User: What is the target?

Reply: It is the carbohydrate diacid regulator from Clostridium, possibly just one domain of it.

User: Here is the target sequence: MEVLSSELAKGIVDRTMGVVSHNINIMNEQGTIIASGDKSRIGNIHEGAIIALQRKSEFIVDENESEKLKGVLPGINLVIEFKNRVVGVIGVTGRPEEVSQYGKLIKSTAEMIIEQEHIIRGVRVE

And the starting nanobody: DVQLQASGGGSVQAGGSLRLSCVASQNISSFDAMGWYRQVPGSQRERVALIVKDTTYYAGSVEGRFTISRDNAKNSIYLQMNNLKPEDSAVYYCRAFDRGSYWGQGTQVTVSS

Folding the sequences together gives this model.
Amino acid sequence: MEVLSSELAKGIVDRTMGVVSHNINIMNEQGTIIASGDKSRIGNIHEGAIIALQRKSEFIVDENESEKLKGVLPGINLVIEFKNRVVGVIGVTGRPEEVSQYGKLIKSTAEMIIEQEHIIRGVRVE
Amino acid sequence: DVQLQASGGGSVQAGGSLRLSCVASQNISSFDAMGWYRQVPGSQRERVALIVKDTTYYAGSVEGRFTISRDNAKNSIYLQMNNLKPEDSAVYYCRAFDRGSYWGQGTQVTVSS
């Protein structure tokens, strides 16, 4: 039933943060952070993820907007897809100019990890 | 540009209610989301409520007391604020997400104890 479990999301964060110096967040279909390099953020609603989910495309939080808003960090938020369905969001914290180069790679890596897990176990998204 | 006009602020005693309105200059049915934020002088703005289609999100401090709603026919969102507390005193701003992000002018809410 759940394509992007908390355990799978944690594995994605652990693997991706092994190669990048920026915090990674994974959000479920409700916009809730389910895995993060910053464990204090797990359980929080992520505004950028909610917008990315609605758009079914990336959403960027620049430094100017984040400075106006309490508890909002700059970064990019990209949808995670599985079998042509959005199943969550992966976020990279940092200045958008710096982290945009990582975005597509990290999105693709997350999608590959999810696909491999569900192919091996035969789990289907319905 | 999207123009947003917030209204409905005022003074009320603790335990009271107010209803804020935010009217957009353009059709809000195509917006990604709309929401209410508040700001106390010297602080950053904080999210109070967000509405995405029919799904609503609330700050923990207002959940159960505040209700955001949307009326596409009137190009408006509302914030019904019940059981108001002095700590709810702030300037309230509406916000729209339509490619970019647009802010309305603030409306002052003052809750006296």

Where do they meet?

Reply: Mainly at the target's helical residues E47, I50, I51, Q54 and R55, and its stretch from E65 to K70, which the binder's framework lies against. Numbering is sequential along each chain, not by an antibody scheme. All structures, and all changes in binding, are computed predictions rather than measurements. Each trial is compared with the baseline, the best design so far.

User: Would D32E+V52D+R99P likely compromise the binder's hold?

Reply: Yes, severely, by prediction. Binder D32 forms a salt bridge with target R55, R99 hydrogen-bonds to R55 through its backbone, and V52 rests on target I50 and Q54. The variant has no reliable pose, but a charge beside I50 and a backbone-constraining proline are plausible liabilities.

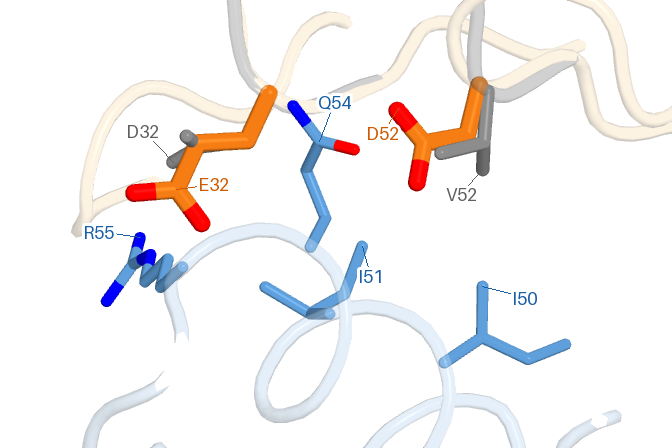
V52D and D32E overlaid on the baseline pose near I50, Q54 and R55, with old side chains gray, new ones orange and target residues blue. Dashes in these pictures mark polar contacts in a single prediction; only those that persist from model to model count as bonds in the text.

User: Summarise the binding consequence of D32E+L50H+R95H.

Reply: Greatly reduced predicted binding, with no dependable pose. Binder L50 lies against target I50, and R95 forms salt bridges with target E47 and E65. Histidine is more polar than leucine, and shorter and less often charged than arginine, so it may replace neither well.

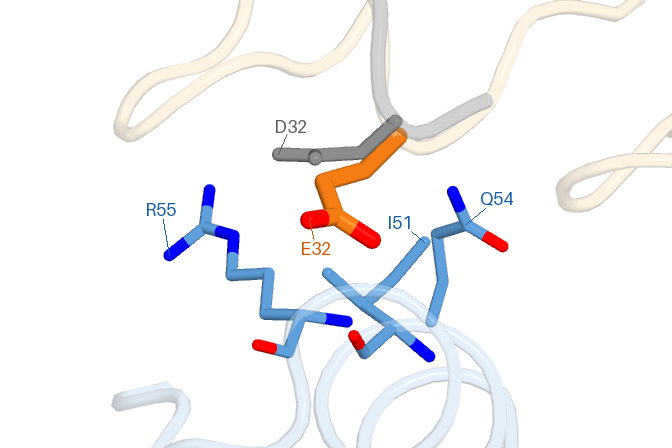
D32E overlaid on the baseline pose near target I51, Q54 and R55.

User: What impact does F97V+S101G have?

Reply: Predicted binding strength drops sharply. Binder F97 covers target I51 and F59, while S101 only grazes target E65. The new placement is uncertain, but valine probably covers too little of that hydrophobic patch.

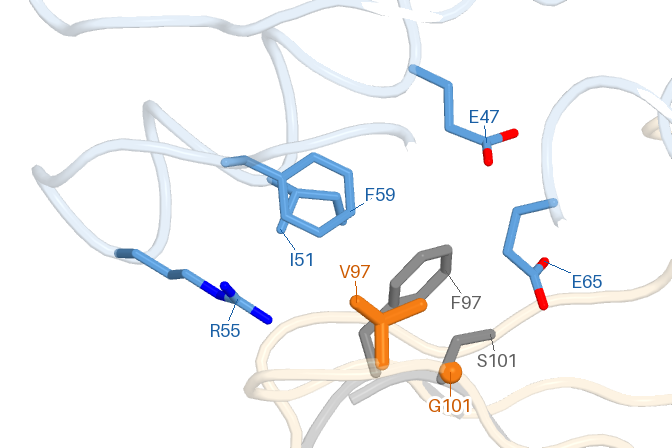
F97V and S101G overlaid on the baseline pose near target I51, F59 and E65.

User: Is D32N+Y57F+F97L predicted to bind less well?

Reply: Yes, much weaker binding is expected. The binder gives up the charge pairing with target R55, the hydroxyl of Y57, which sits on target I45 and I50, and the ring at 97. Without a trustworthy pose, these losses cannot be weighed separately.

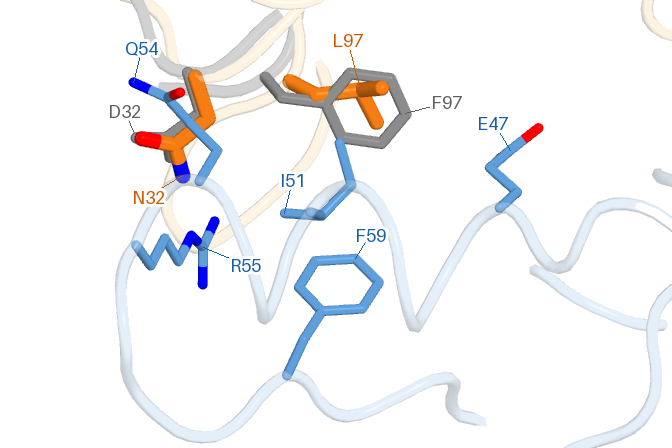
D32N and F97L overlaid on the baseline pose near target I51, R55 and F59.

User: Would K53T+R95N loosen the hold?

Reply: Yes, by a lot in the prediction, and no convincing pose emerges. Binder K53 leans on target Q54, which threonine may not reach. Neutral asparagine cannot reproduce R95's salt bridges to target E47 and E65.

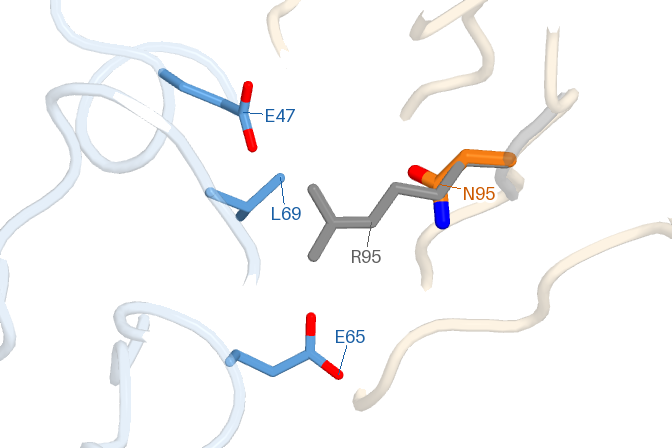
R95N overlaid on the baseline pose near target E47, E65 and L69.

User: How would you summarise D32V+R99K?

Reply: Enhanced predicted binding, making this the baseline. Binder V32 trades the salt bridge for packing against target Q54 and R55. K99 only brushes R55 and F59, but binder D98 takes over the backbone hydrogen bond to R55, and F97 adds contact with target E47. The salt bridge therefore seems dispensable, though neither substitution can be credited alone.

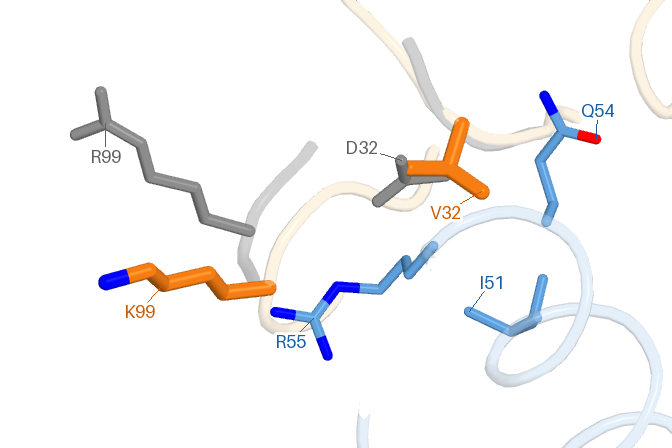
D32V and R99K beside target I51, Q54 and R55.

User: What does K53R+F97Y do to predicted binding strength?

Reply: It falls steeply. Binder R53 still meets target Q54, and Y97 keeps the ring's packing while adding a hydrogen bond to target E47. Binder W103 loses a hydrogen bond to target E65, but the contacts hardly explain so large a drop.

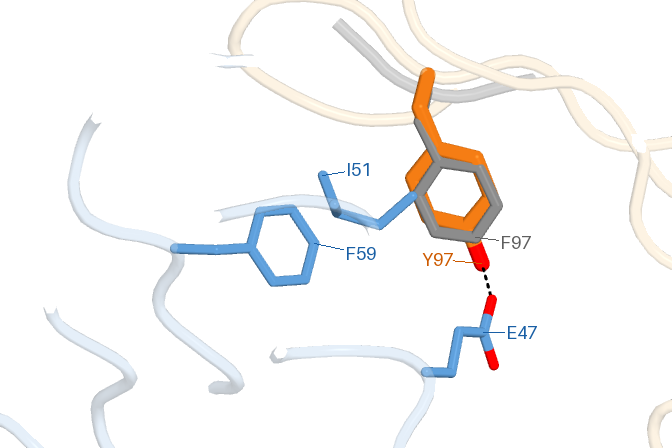
F97Y beside target E47, I51 and F59.

User: Is weaker binding predicted for V32G+D98T+G100T?

Reply: No, better binding is expected, and this becomes the baseline, keeping K99. The new residues make only glancing contacts, around target I50, I51 and Q54, and T98 lacks the hydrogen bond to R55.

The pose shifts, however. Binder A33 settles on target I50, and binder R47 and L50 on target I45. Meanwhile, the binder's V52 leaves Q54, its Y57 leaves I50, and its F97 leaves F59. Removing the side chain at 32 may allow this reseating, although it is not tested alone.

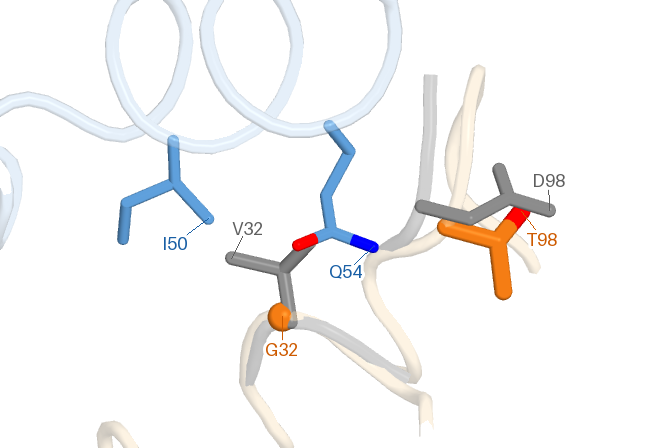
V32G and D98T near target I50 and Q54, with the old binder overlaid on the new pose.

User: Is Y57Q+K99Y+S101V likely to compromise the hold?

Reply: Yes, a large loss is predicted. Binder Q57 preserves tyrosine's hydrogen bond to target T32 and contact with I45. Y99 extends from target R55 to Q54, and V101 presses more closely on I51. But binder A33 leaves target I50, and framework Q44 loses target E67 and K68. Despite new hydrogen bonds nearby, the added bulk may disturb the overall fit.

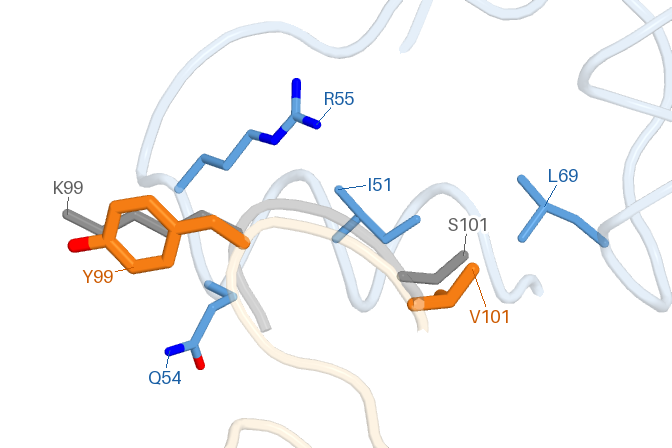
K99Y and S101V near target I51, Q54 and R55.

User: What is the binding consequence of F31L+Y57F+T100A?

Reply: Much reduced binding is predicted, with no credible pose. Binder F31 and T100 merely skim target Q54 and I51. The clearest chemical loss is Y57's hydroxyl, since phenylalanine's side chain cannot hydrogen-bond to target T32.

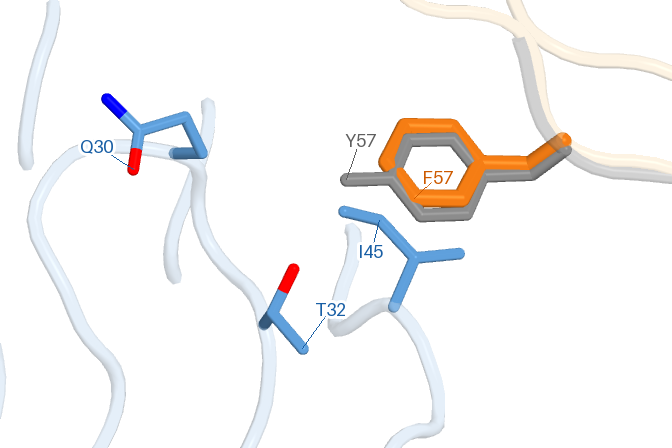
Y57F overlaid on the baseline pose near target Q30, T32 and I45.

User: Identify the impact of R95K+F97Q.

Reply: Computed binding strength decreases greatly, and the pose is unresolved. Binder R95 now has only marginal contact with target E47 and L69, whereas F97 sits against E47, I50 and I51. Putting polar glutamine against those isoleucines is the likelier problem.

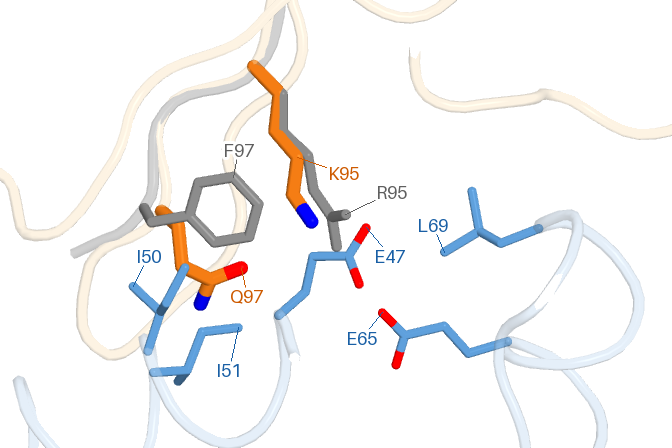
F97Q and R95K overlaid on the baseline pose near target E47, I50 and I51.

User: Is weaker binding expected from S30D+F31R+V52T?

Reply: Yes, far weaker binding is predicted. Binder D30 keeps a backbone hydrogen bond to target Q54, R31 only grazes Q54, R55 and K56, and position 52 moves from target Q30 to hydrogen-bond with Q54. Some earlier contacts return, but the binder loses A33's packing on target I50, R47's on I45 and E46's on K70, which may matter more.

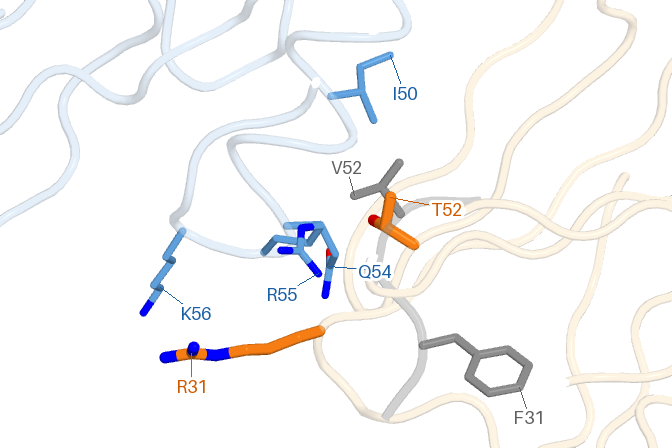
V52T and F31R near target I50, Q54, R55 and K56, with the old binder overlaid on the new pose.

User: Would V52L+T55L+F97Y be expected to weaken the hold?

Reply: Yes, probably drastically, with no settled pose. Binder T55 has no consistent target contact, while leucine enlarges V52 beside target Q30. Tyrosine at 97 again accompanies a large loss, suggesting that its hydroxyl is unwelcome near target E47, I50 and I51, though it never appears alone.

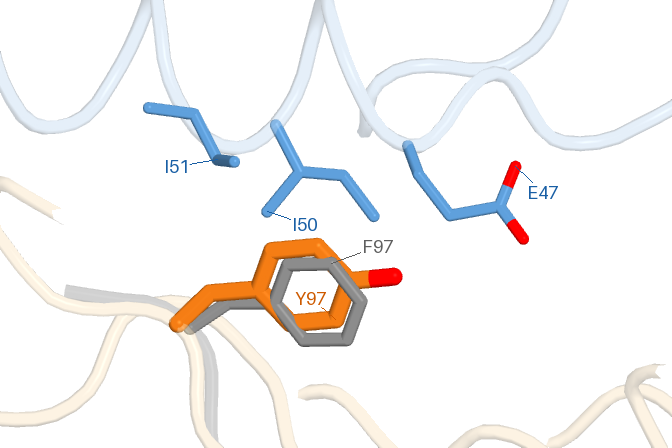
F97Y overlaid on the baseline pose near target E47, I50 and I51.

User: Summarise the consequence of G32L+V52S+S101W.

Reply: Sharply reduced predicted binding. Binder G32 and S101 lie just at the edge of target I50, Q54 and I51, where large side chains might crowd the interface. Serine also offers target Q30 less packing than valine. No firm pose confirms either idea.

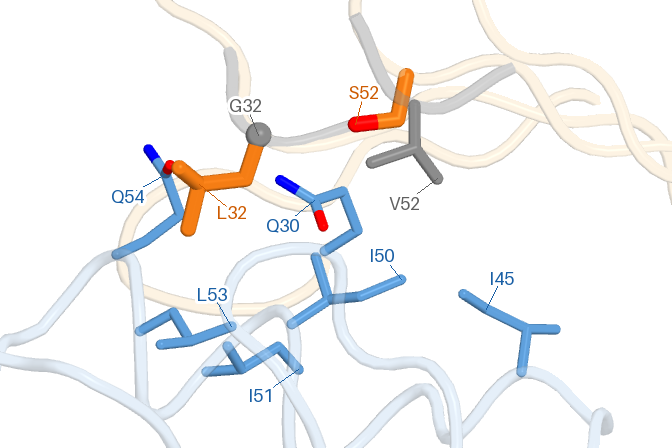
V52S and G32L overlaid on the baseline pose near target Q30, I50 and Q54.

User: How does G32R+L50F+Y57F affect modelled binding strength?

Reply: It decreases greatly, and no reliable placement is found. The binder gains a long positive side chain near target I50 and Q54, puts a rigid ring where its L50 meets target I45, and drops the hydroxyl that bonds to target T32. Any of these could contribute.

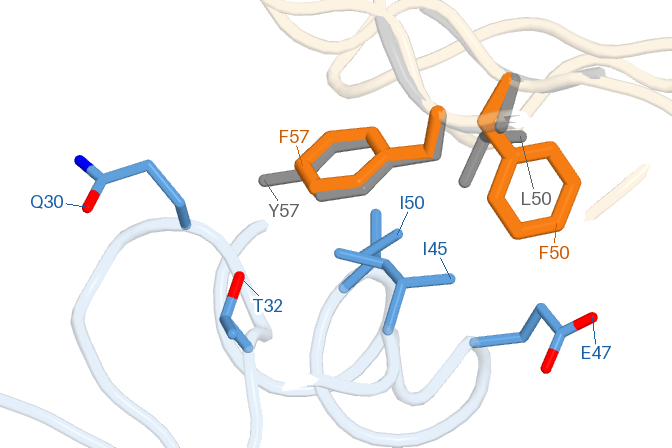
Y57F and L50F overlaid on the baseline pose near target T32, I45 and I50.

User: Would G32D+K99D be expected to bind less well?

Reply: Yes, weaker binding is predicted, though the drop is less severe. Binder D32 restores the salt bridge to target R55, while D99 loses lysine's contact with it. Binder L50 and V52 return to target I50, but A33, R47 and E46 lose their packing on target I50, I45 and K70. The salt bridge apparently does not repay those losses.

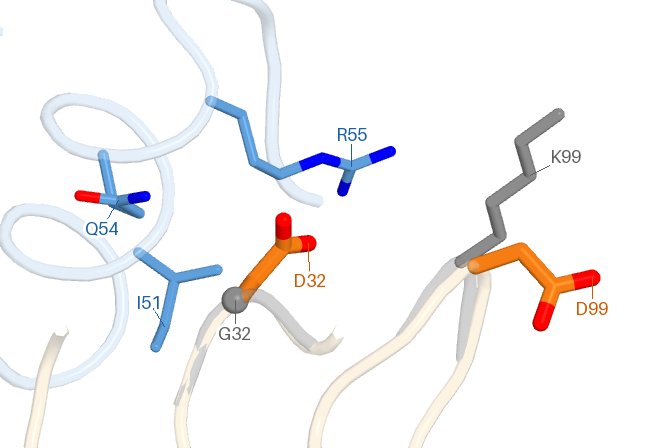
G32D and K99D near target I51, Q54 and R55, with the old binder overlaid on the new pose.

User: Which design is best overall?

Reply: The one carrying D32G+D98T+R99K+G100T, which has a confidently modelled interface and is predicted to bind far better than the start.

Its sequence is: DVQLQASGGGSVQAGGSLRLSCVASQNISSFGAMGWYRQVPGSQRERVALIVKDTTYYAGSVEGRFTISRDNAKNSIYLQMNNLKPEDSAVYYCRAFTKTSYWGQGTQVTVSS

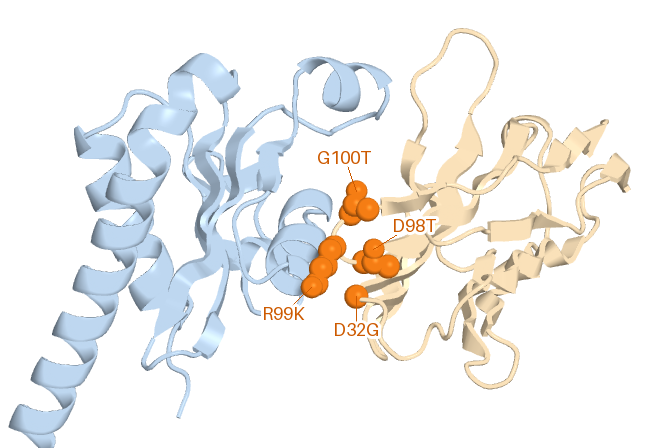
The whole final complex, with the target pale blue, the binder pale orange and side chains that differ from the start as orange spheres.

User: What does this target want from a binder?

Reply: The predictions favor hydrophobic cover for its isoleucines: the binder's F97 on target I50 and I51, small A33 on I50, and L50 and Y57 on I45. They also favor keeping binder V52 against target Q30, K99 against R55, and Y57's hydrogen bond to T32.

The framework carries much of the rest. Binder Y37 and positively charged R47 engage target E47, while binder Q44, R45, E46 and W103 hold the target's E67 to K70 stretch through packing and backbone hydrogen bonds.

At binder position 32, the predictions lean toward glycine rather than a long or charged side chain. They discourage replacing binder F97, R95, Y57 or V52, or adding bulk at 101, although each was changed only alongside other substitutions. Above all, they disfavor gaining a salt bridge or hydrogen bond at the expense of packing on target I45 and I50.